Tuning a nanobody against NusB

The starting design is a nanobody modelled against several helices and neighbouring loops of NusB, a transcription antitermination protein from Gammaproteobacteria.

Starting nanobody: QVQLVESGGGSVQAGGSLRLSCAASGNTDSLNYVGWFRQAPGKEREGVAALMKEGNFAYYADSVKGRFTVSLDNAKNTVYLQMNSLKPEDTALYYCAATRGEGLLSFFYPERIDYWGQGTQVTVSA

Target: MSKRKLIESRKSARFFLIQALYQWQIAQNSLSEISANLADNPKFSEANSEYFHEALQGITQKRTELNQLLNPFLDRDIENVDPIERSILWLGAYELENQPDIPYKSVINEAVELAKQFGAEGSHRYINGVLDKLAKTIPSRQAENVK

In silico complex, binder last:
């Protein structure tokens, strides 16, 4: 698989991760049921399956840790953030902390693109601001985030 | 140009079901979001359900989650709203809506909507 195809398959996985995380927050479905339902969508075959499942499990297992990381930079309690925006923030925070192979600028740019697709006017600026502040506090990102 | 025509409204008793249809015609290929609003007497028009055409992803207002389902039949260019477990407070004029704009959540702001149907009345009696 080419590097371009890897990047594109991860982009597709992030798109479906927002849908999965939204469903996980709203319904009582298991991760297996959520994944099975998304697999019925023909476009899901374009998504990086390994990345999708690893991130979905990782984010849902680390919900409390991710909330703690994000809370200092939010303008309101995480529980009052729209579930769509919260899902994007969770994914961004997860990637910043747990995916050092992804440059932090790419993590933030992908989160901004998701916010443009799924959010409201201004969501992308809010998400950009929160994740940029968070990135500056993550030890593994210090070398990338040289001011 | 896009034209939206709703049908399927009517009267039903509480607990009942109705299915609304919205036939879309014209240059529909570049519509990003389709869905439904409603307006009860004396109230502001409010978003009910939005469908992101890419990925076929639906988002619902809190008041209708679990009871309403939005769907799209691409072959017929028709948007549906299946309404189950209807309550008297669901009584309203229901509008099909579509936009070429960005943002799923932006759909819930009426000023972001590019195209409106004429509306179909839903009345739910106690």

Numbering runs sequentially along each chain. In the nanobody's CDR2 loop, Met52, Phe57 and Tyr59 cover a patch including target Phe15, Tyr22, Ile84 and Phe118. CDR3 residues Gly103 to Ser106 hydrogen-bond to the target backbone between Lys116 and Glu121, and binder Arg112 forms a salt bridge with that glutamate.

All structures and binding effects here are computed, not measured. Each candidate carries two mutations of the parent, the best nanobody so far.

What happens with Phe57 to Pro in CDR2 and Arg100 to Val in CDR3?

Result: The candidate ranks far lower, with no reliable pose. Phe57 rests against target Gln19, Tyr22, Ile84 and Phe118, whereas Arg100 has no lasting contact. Losing the aromatic ring is the likelier cause, though neither mutation is isolated.

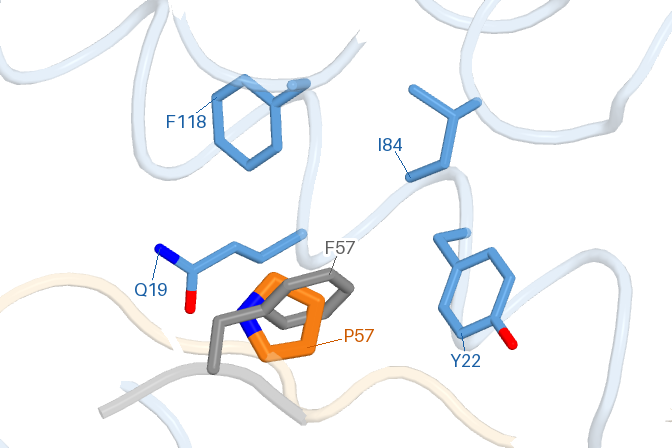
Phe57 to Pro on the parent's pose, with the old side chain gray, the new orange, and target Gln19, Tyr22, Ile84 and Phe118 blue. Only one of the repeated predictions is pictured each time, with dashes for its possible hydrogen bonds; the text counts only contacts that most of the models share.

How do Tyr33 to Arg in CDR1 and Met52 to Gln fare?

Result: Predicted binding is greatly reduced, and placement becomes uncertain. Tyr33 hydrogen-bonds to the target's Gln117 backbone, while Met52 touches target Phe15, Gln117 and Phe118. More polar replacements may suit this partly aromatic surface poorly.

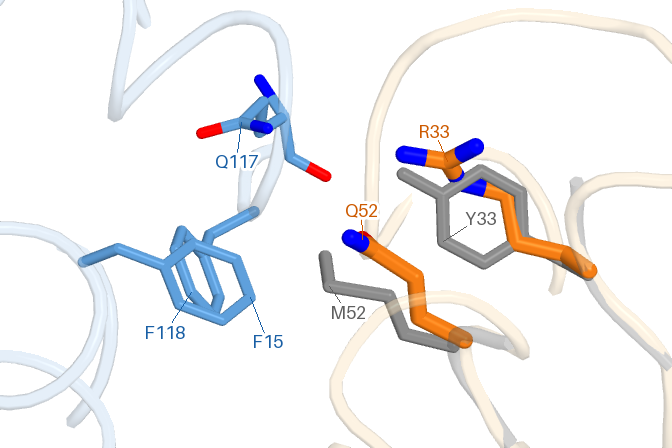
Tyr33 to Arg and Met52 to Gln, overlaid on the parent's pose beside target Phe15, Gln117 and Phe118.

What follows from Glu102 to Ile and Gly103 to Ala in CDR3?

Result: This is a much poorer predicted binder, lacking a dependable pose. Glu102 only grazes target Lys116, but Gly103 bonds to it backbone to backbone. That pairing may need glycine's small size or flexibility.

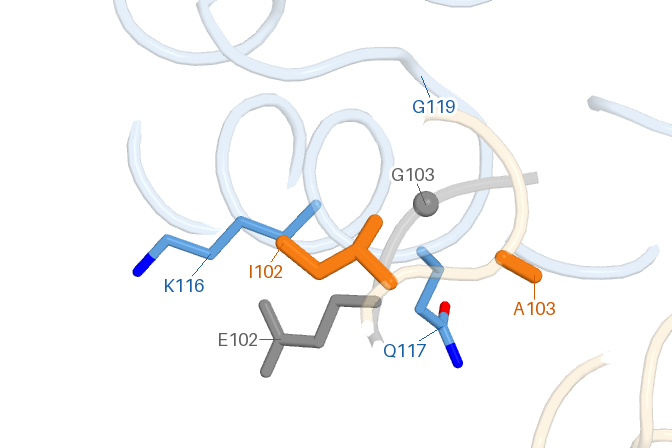
Glu102 to Ile and Gly103 to Ala on the parent's pose, near target Lys116, Gln117 and Gly119.

What about Tyr33 to Phe with Ile113 to Val in CDR3?

Result: The candidate ranks higher and becomes the parent. Without the hydroxyl, Phe33 loses the hydrogen bond to target Gln117 and merely brushes it, so that bond appears dispensable. Position 113 has no stable contact either way, and the contacts leave the gain unexplained.

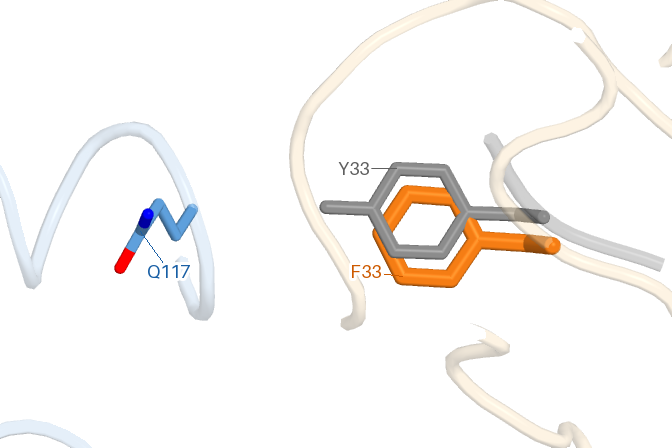
Tyr33 to Phe beside target Gln117.

How does the parent respond to Met52 to Leu and, in CDR3, Asp114 to Thr?

Result: The pair is computed to be strongly unfavorable, yielding no trustworthy pose. Leucine keeps the hydrophobic character that methionine offers target Phe15 and Phe118, and Asp114 has no persistent contact, so the cause is unclear.

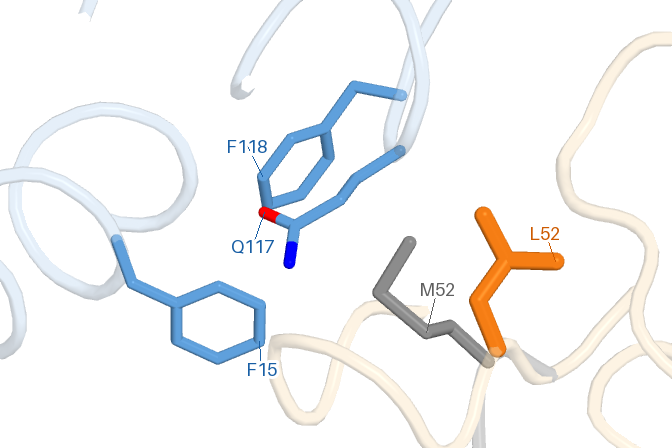
Met52 to Leu on the parent's pose, with target Phe15, Gln117 and Phe118.

Where do Val34 to Met in CDR1 and Glu111 to His in CDR3 place the candidate?

Result: It ranks lower. Neither position steadily touches the target before or after, so direct contacts offer no explanation.

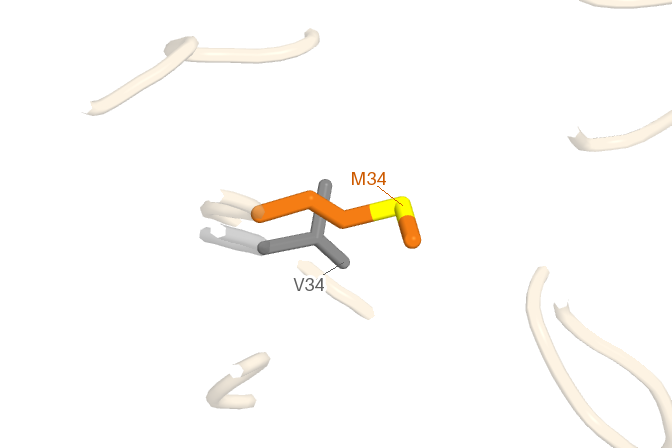
Val34 to Met, with no target residue close enough to draw.

And if Val34 to Met comes with Arg100 to Thr?

Result: Predicted binding is essentially unchanged, and the parent stays. Again, neither position holds a target contact. The comparison hints that Glu111 to His causes the preceding loss, without proving it.

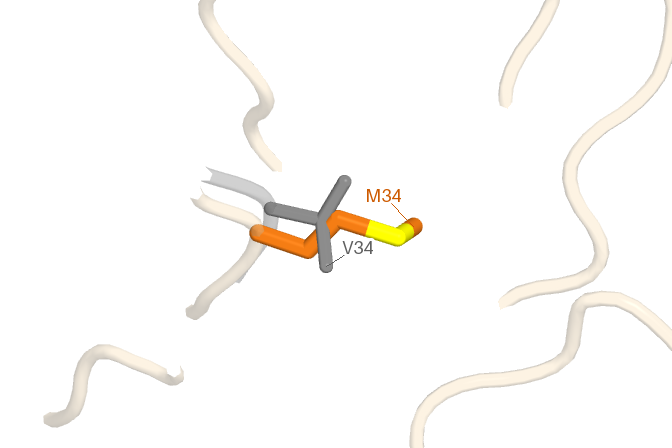
Val34 to Met, without nearby target residues.

What is the effect of Gly55 to Thr in CDR2 and Leu104 to Tyr in CDR3?

Result: They are predicted to weaken binding sharply, leaving the pose unresolved. The Gly55 backbone bonds to target Asn41, while Leu104 lies against target Phe118 and pairs with the backbone there and at Gln117. Bulkier side chains could disturb either site.

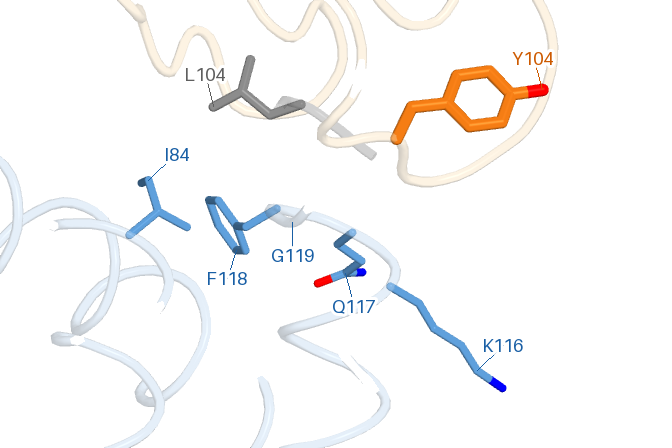
Leu104 to Tyr on the parent's pose, near target Ile84 and Lys116 through Gly119.

How do Gly103 to Thr and Leu104 to Arg compare with the parent?

Result: The candidate ranks far lower and cannot be placed with confidence. Both original residues pair with the target backbone. Threonine may strain that pairing, and arginine brings charge to a nonpolar contact with target Phe118.

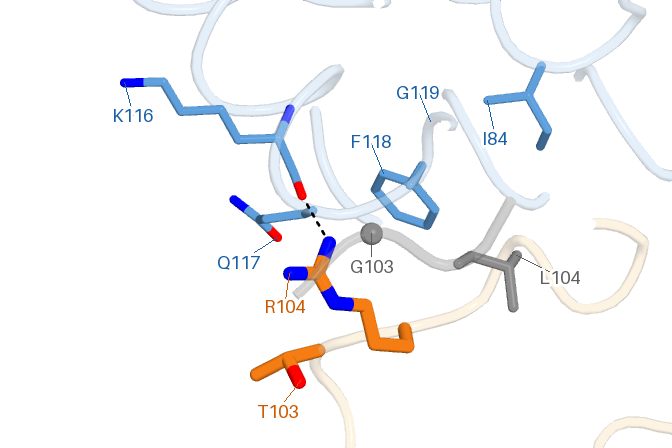
Gly103 to Thr and Leu104 to Arg, with target Ile84 and Lys116 through Gly119.

What comes of Asn56 to Gly in CDR2 and Pro110 to Gly in CDR3?

Result: Predicted binding is improved, and both mutations carry forward. Neither glycine steadily contacts the target, but binder Glu54 trades target Phe15 for a salt bridge with Lys43. The backbone of framework Tyr60 gains a hydrogen bond to target Tyr22, while binder Gly55 loses its bond to target Asn41. Added flexibility may let the loops settle differently.

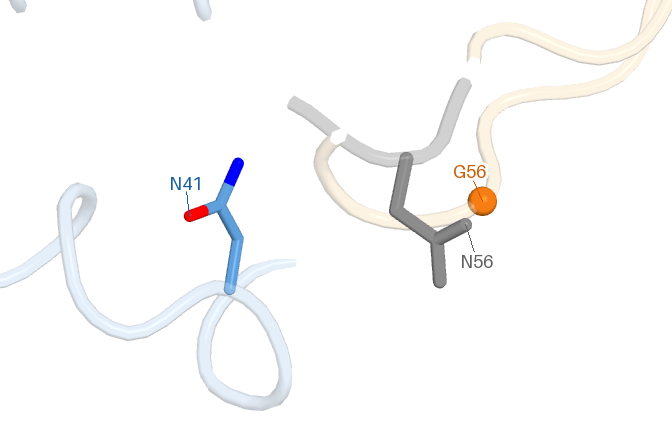
Asn56 to Gly beside target Asn41.

What do Glu102 to Asn and Leu104 to Phe do?

Result: They give a far poorer predicted binder. Asn102 meets target Gln117, and Phe104 still contacts target Phe118. However, the new salt bridge to target Lys43 and bond to Tyr22 disappear, as does a bond from binder Ser106 to target Gly119. The larger ring may shift the nanobody's seating.

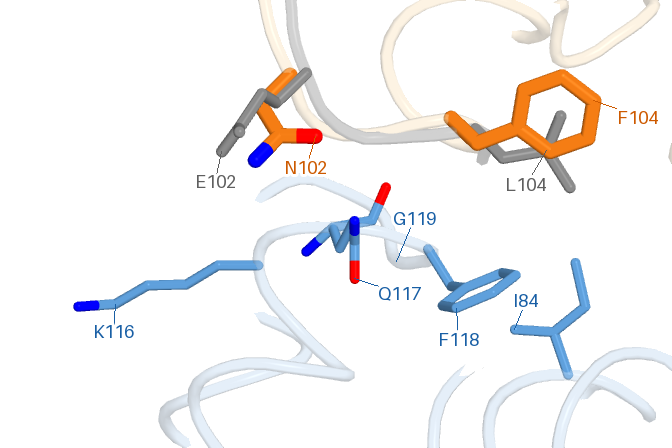
Glu102 to Asn and Leu104 to Phe, with target Ile84 and Lys116 through Gly119.

How does CDR3 take Ser106 to Ile and Glu111 to Tyr?

Result: Predicted binding is greatly reduced. Ile106 leans on target Ala120 and Glu121 but lacks serine's hydrogen bonds to Gly119 and Glu121. Tyr111 also loses a bond that Glu111 makes to the target's Glu121 backbone in this parent. Nonpolar contact seems a poor substitute for these bonds.

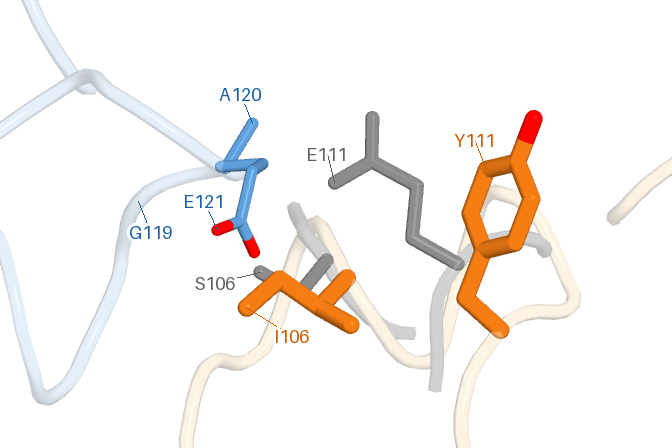
Ser106 to Ile and Glu111 to Tyr beside target Gly119, Ala120 and Glu121.

What if Val34 to Met accompanies Met52 to Leu?

Result: The combination is computed to be favorable and becomes the parent. Leu52 keeps contact with target Phe15 but not Phe118, and Met34 has no steady partner. Binder Leu104 gains a backbone bond to target Phe118, while the salt bridge to target Lys43 and bonds to Gly119 and Asp82 lapse. These mixed changes do not clearly explain the gain. Since leucine is tolerated here, its earlier poor showing may reflect Asp114 to Thr or the different background.

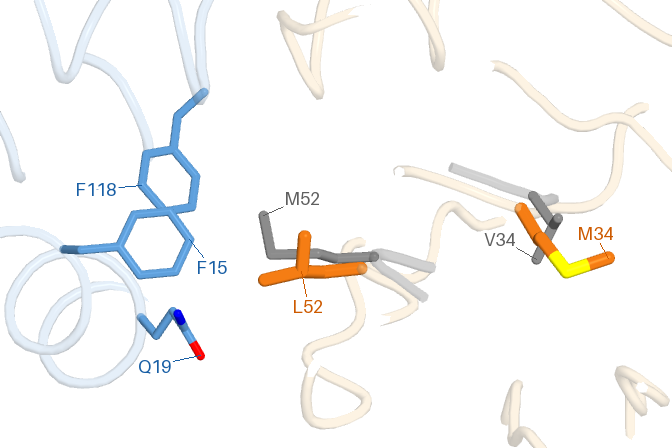
Val34 to Met and Met52 to Leu, with target Phe15, Gln19 and Phe118.

How do Phe33 to Gln and Gly103 to Gln perform?

Result: The candidate ranks much lower. Gln33 loses a faint contact with target Gln117. Gln103 reaches target Lys116 and Ala120 but gives up glycine's backbone bonds to Lys116 and Gln117, again suggesting that a side chain here disrupts pairing.

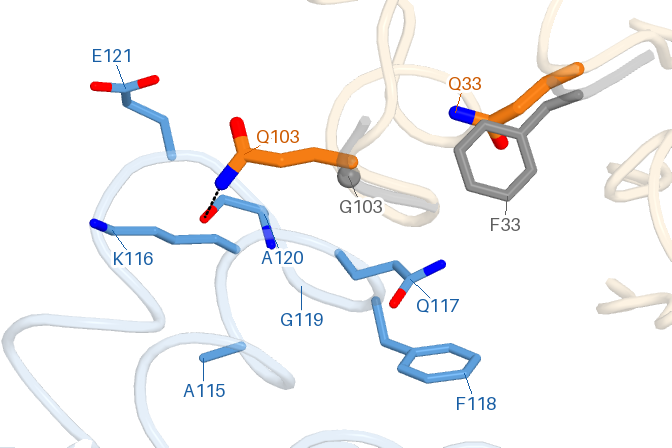
Phe33 to Gln and Gly103 to Gln, with target Ala115 through Glu121.

What happens with Leu104 to Gln and Ser106 to Lys?

Result: The pair is predicted to weaken binding severely, and no convincing pose emerges. Glutamine probably matches target Phe118 less well than leucine, and lysine may be too long where serine bonds to the target backbone.

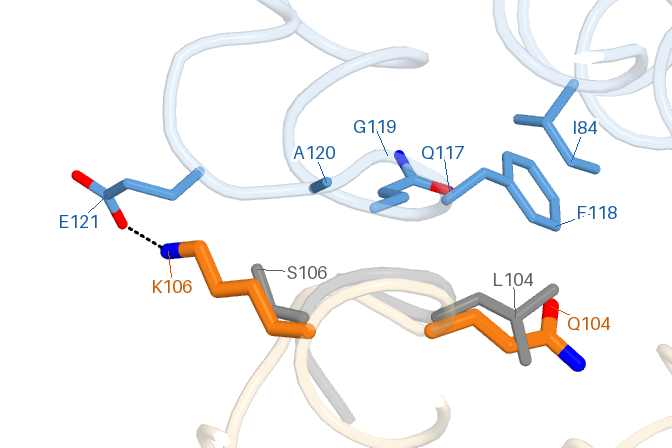
Leu104 to Gln and Ser106 to Lys, with target Ile84 and Gln117 through Glu121.

Where do Leu52 to Met and Glu54 to Ser in CDR2 lead?

Result: This candidate ranks lower. Met52 regains target Phe118, but Ser54 only skims target Asn41 and Lys43, where glutamate hydrogen-bonds to the first and rests against the second. Shorter reach may matter, though the reversal at position 52 could also contribute.

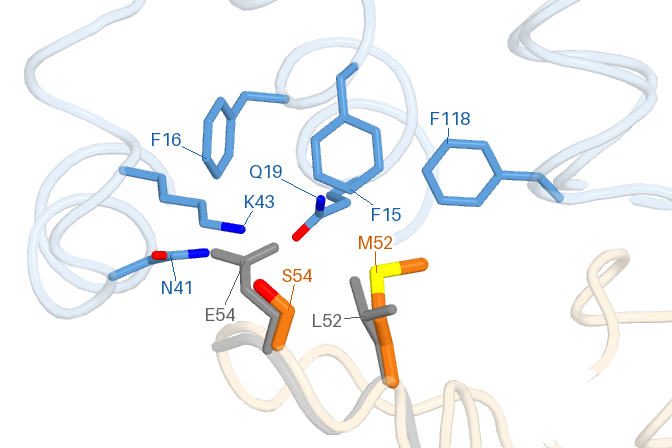
Leu52 to Met and Glu54 to Ser, with target residues including Phe15, Asn41, Lys43 and Phe118.

The best design combines Tyr33 to Phe, Val34 to Met, Met52 to Leu, Asn56 to Gly, Pro110 to Gly and Ile113 to Val. It ranks far higher than the start, with a confidently predicted interface.

Final nanobody: QVQLVESGGGSVQAGGSLRLSCAASGNTDSLNFMGWFRQAPGKEREGVAALLKEGGFAYYADSVKGRFTVSLDNAKNTVYLQMNSLKPEDTALYYCAATRGEGLLSFFYGERVDYWGQGTQVTVSA

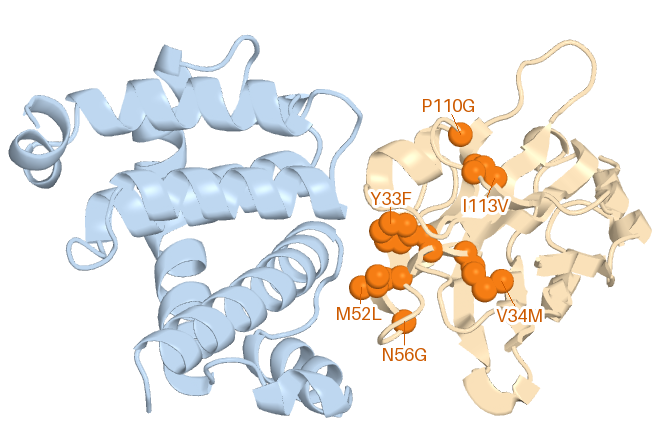
The final complex, with the target pale blue, the binder pale orange and the mutated side chains as orange spheres.

The predictions favor a CDR3 that pairs with the target backbone from Lys116 to Glu121, using tiny Gly103, aliphatic Leu104 and Leu105, and small, polar Ser106, with Arg112 supplying a positive charge opposite target Glu121. In CDR2, they favor aromatic Phe57 and Tyr59 over target Tyr22 and Ile84, hydrophobic Leu52 against target Phe15, and the long, polar Glu54 near target Asn41 and Lys43.

The predicted gains leave the CDR3 pairing segment and the CDR2 aromatics unmutated and adjust their surroundings, as with the glycines at 56 and 110. Although paired mutations blur individual effects, the predictions argue against a side chain at binder position 103, aromatic or polar replacements at 104, bulky residues at 106 and proline at 57.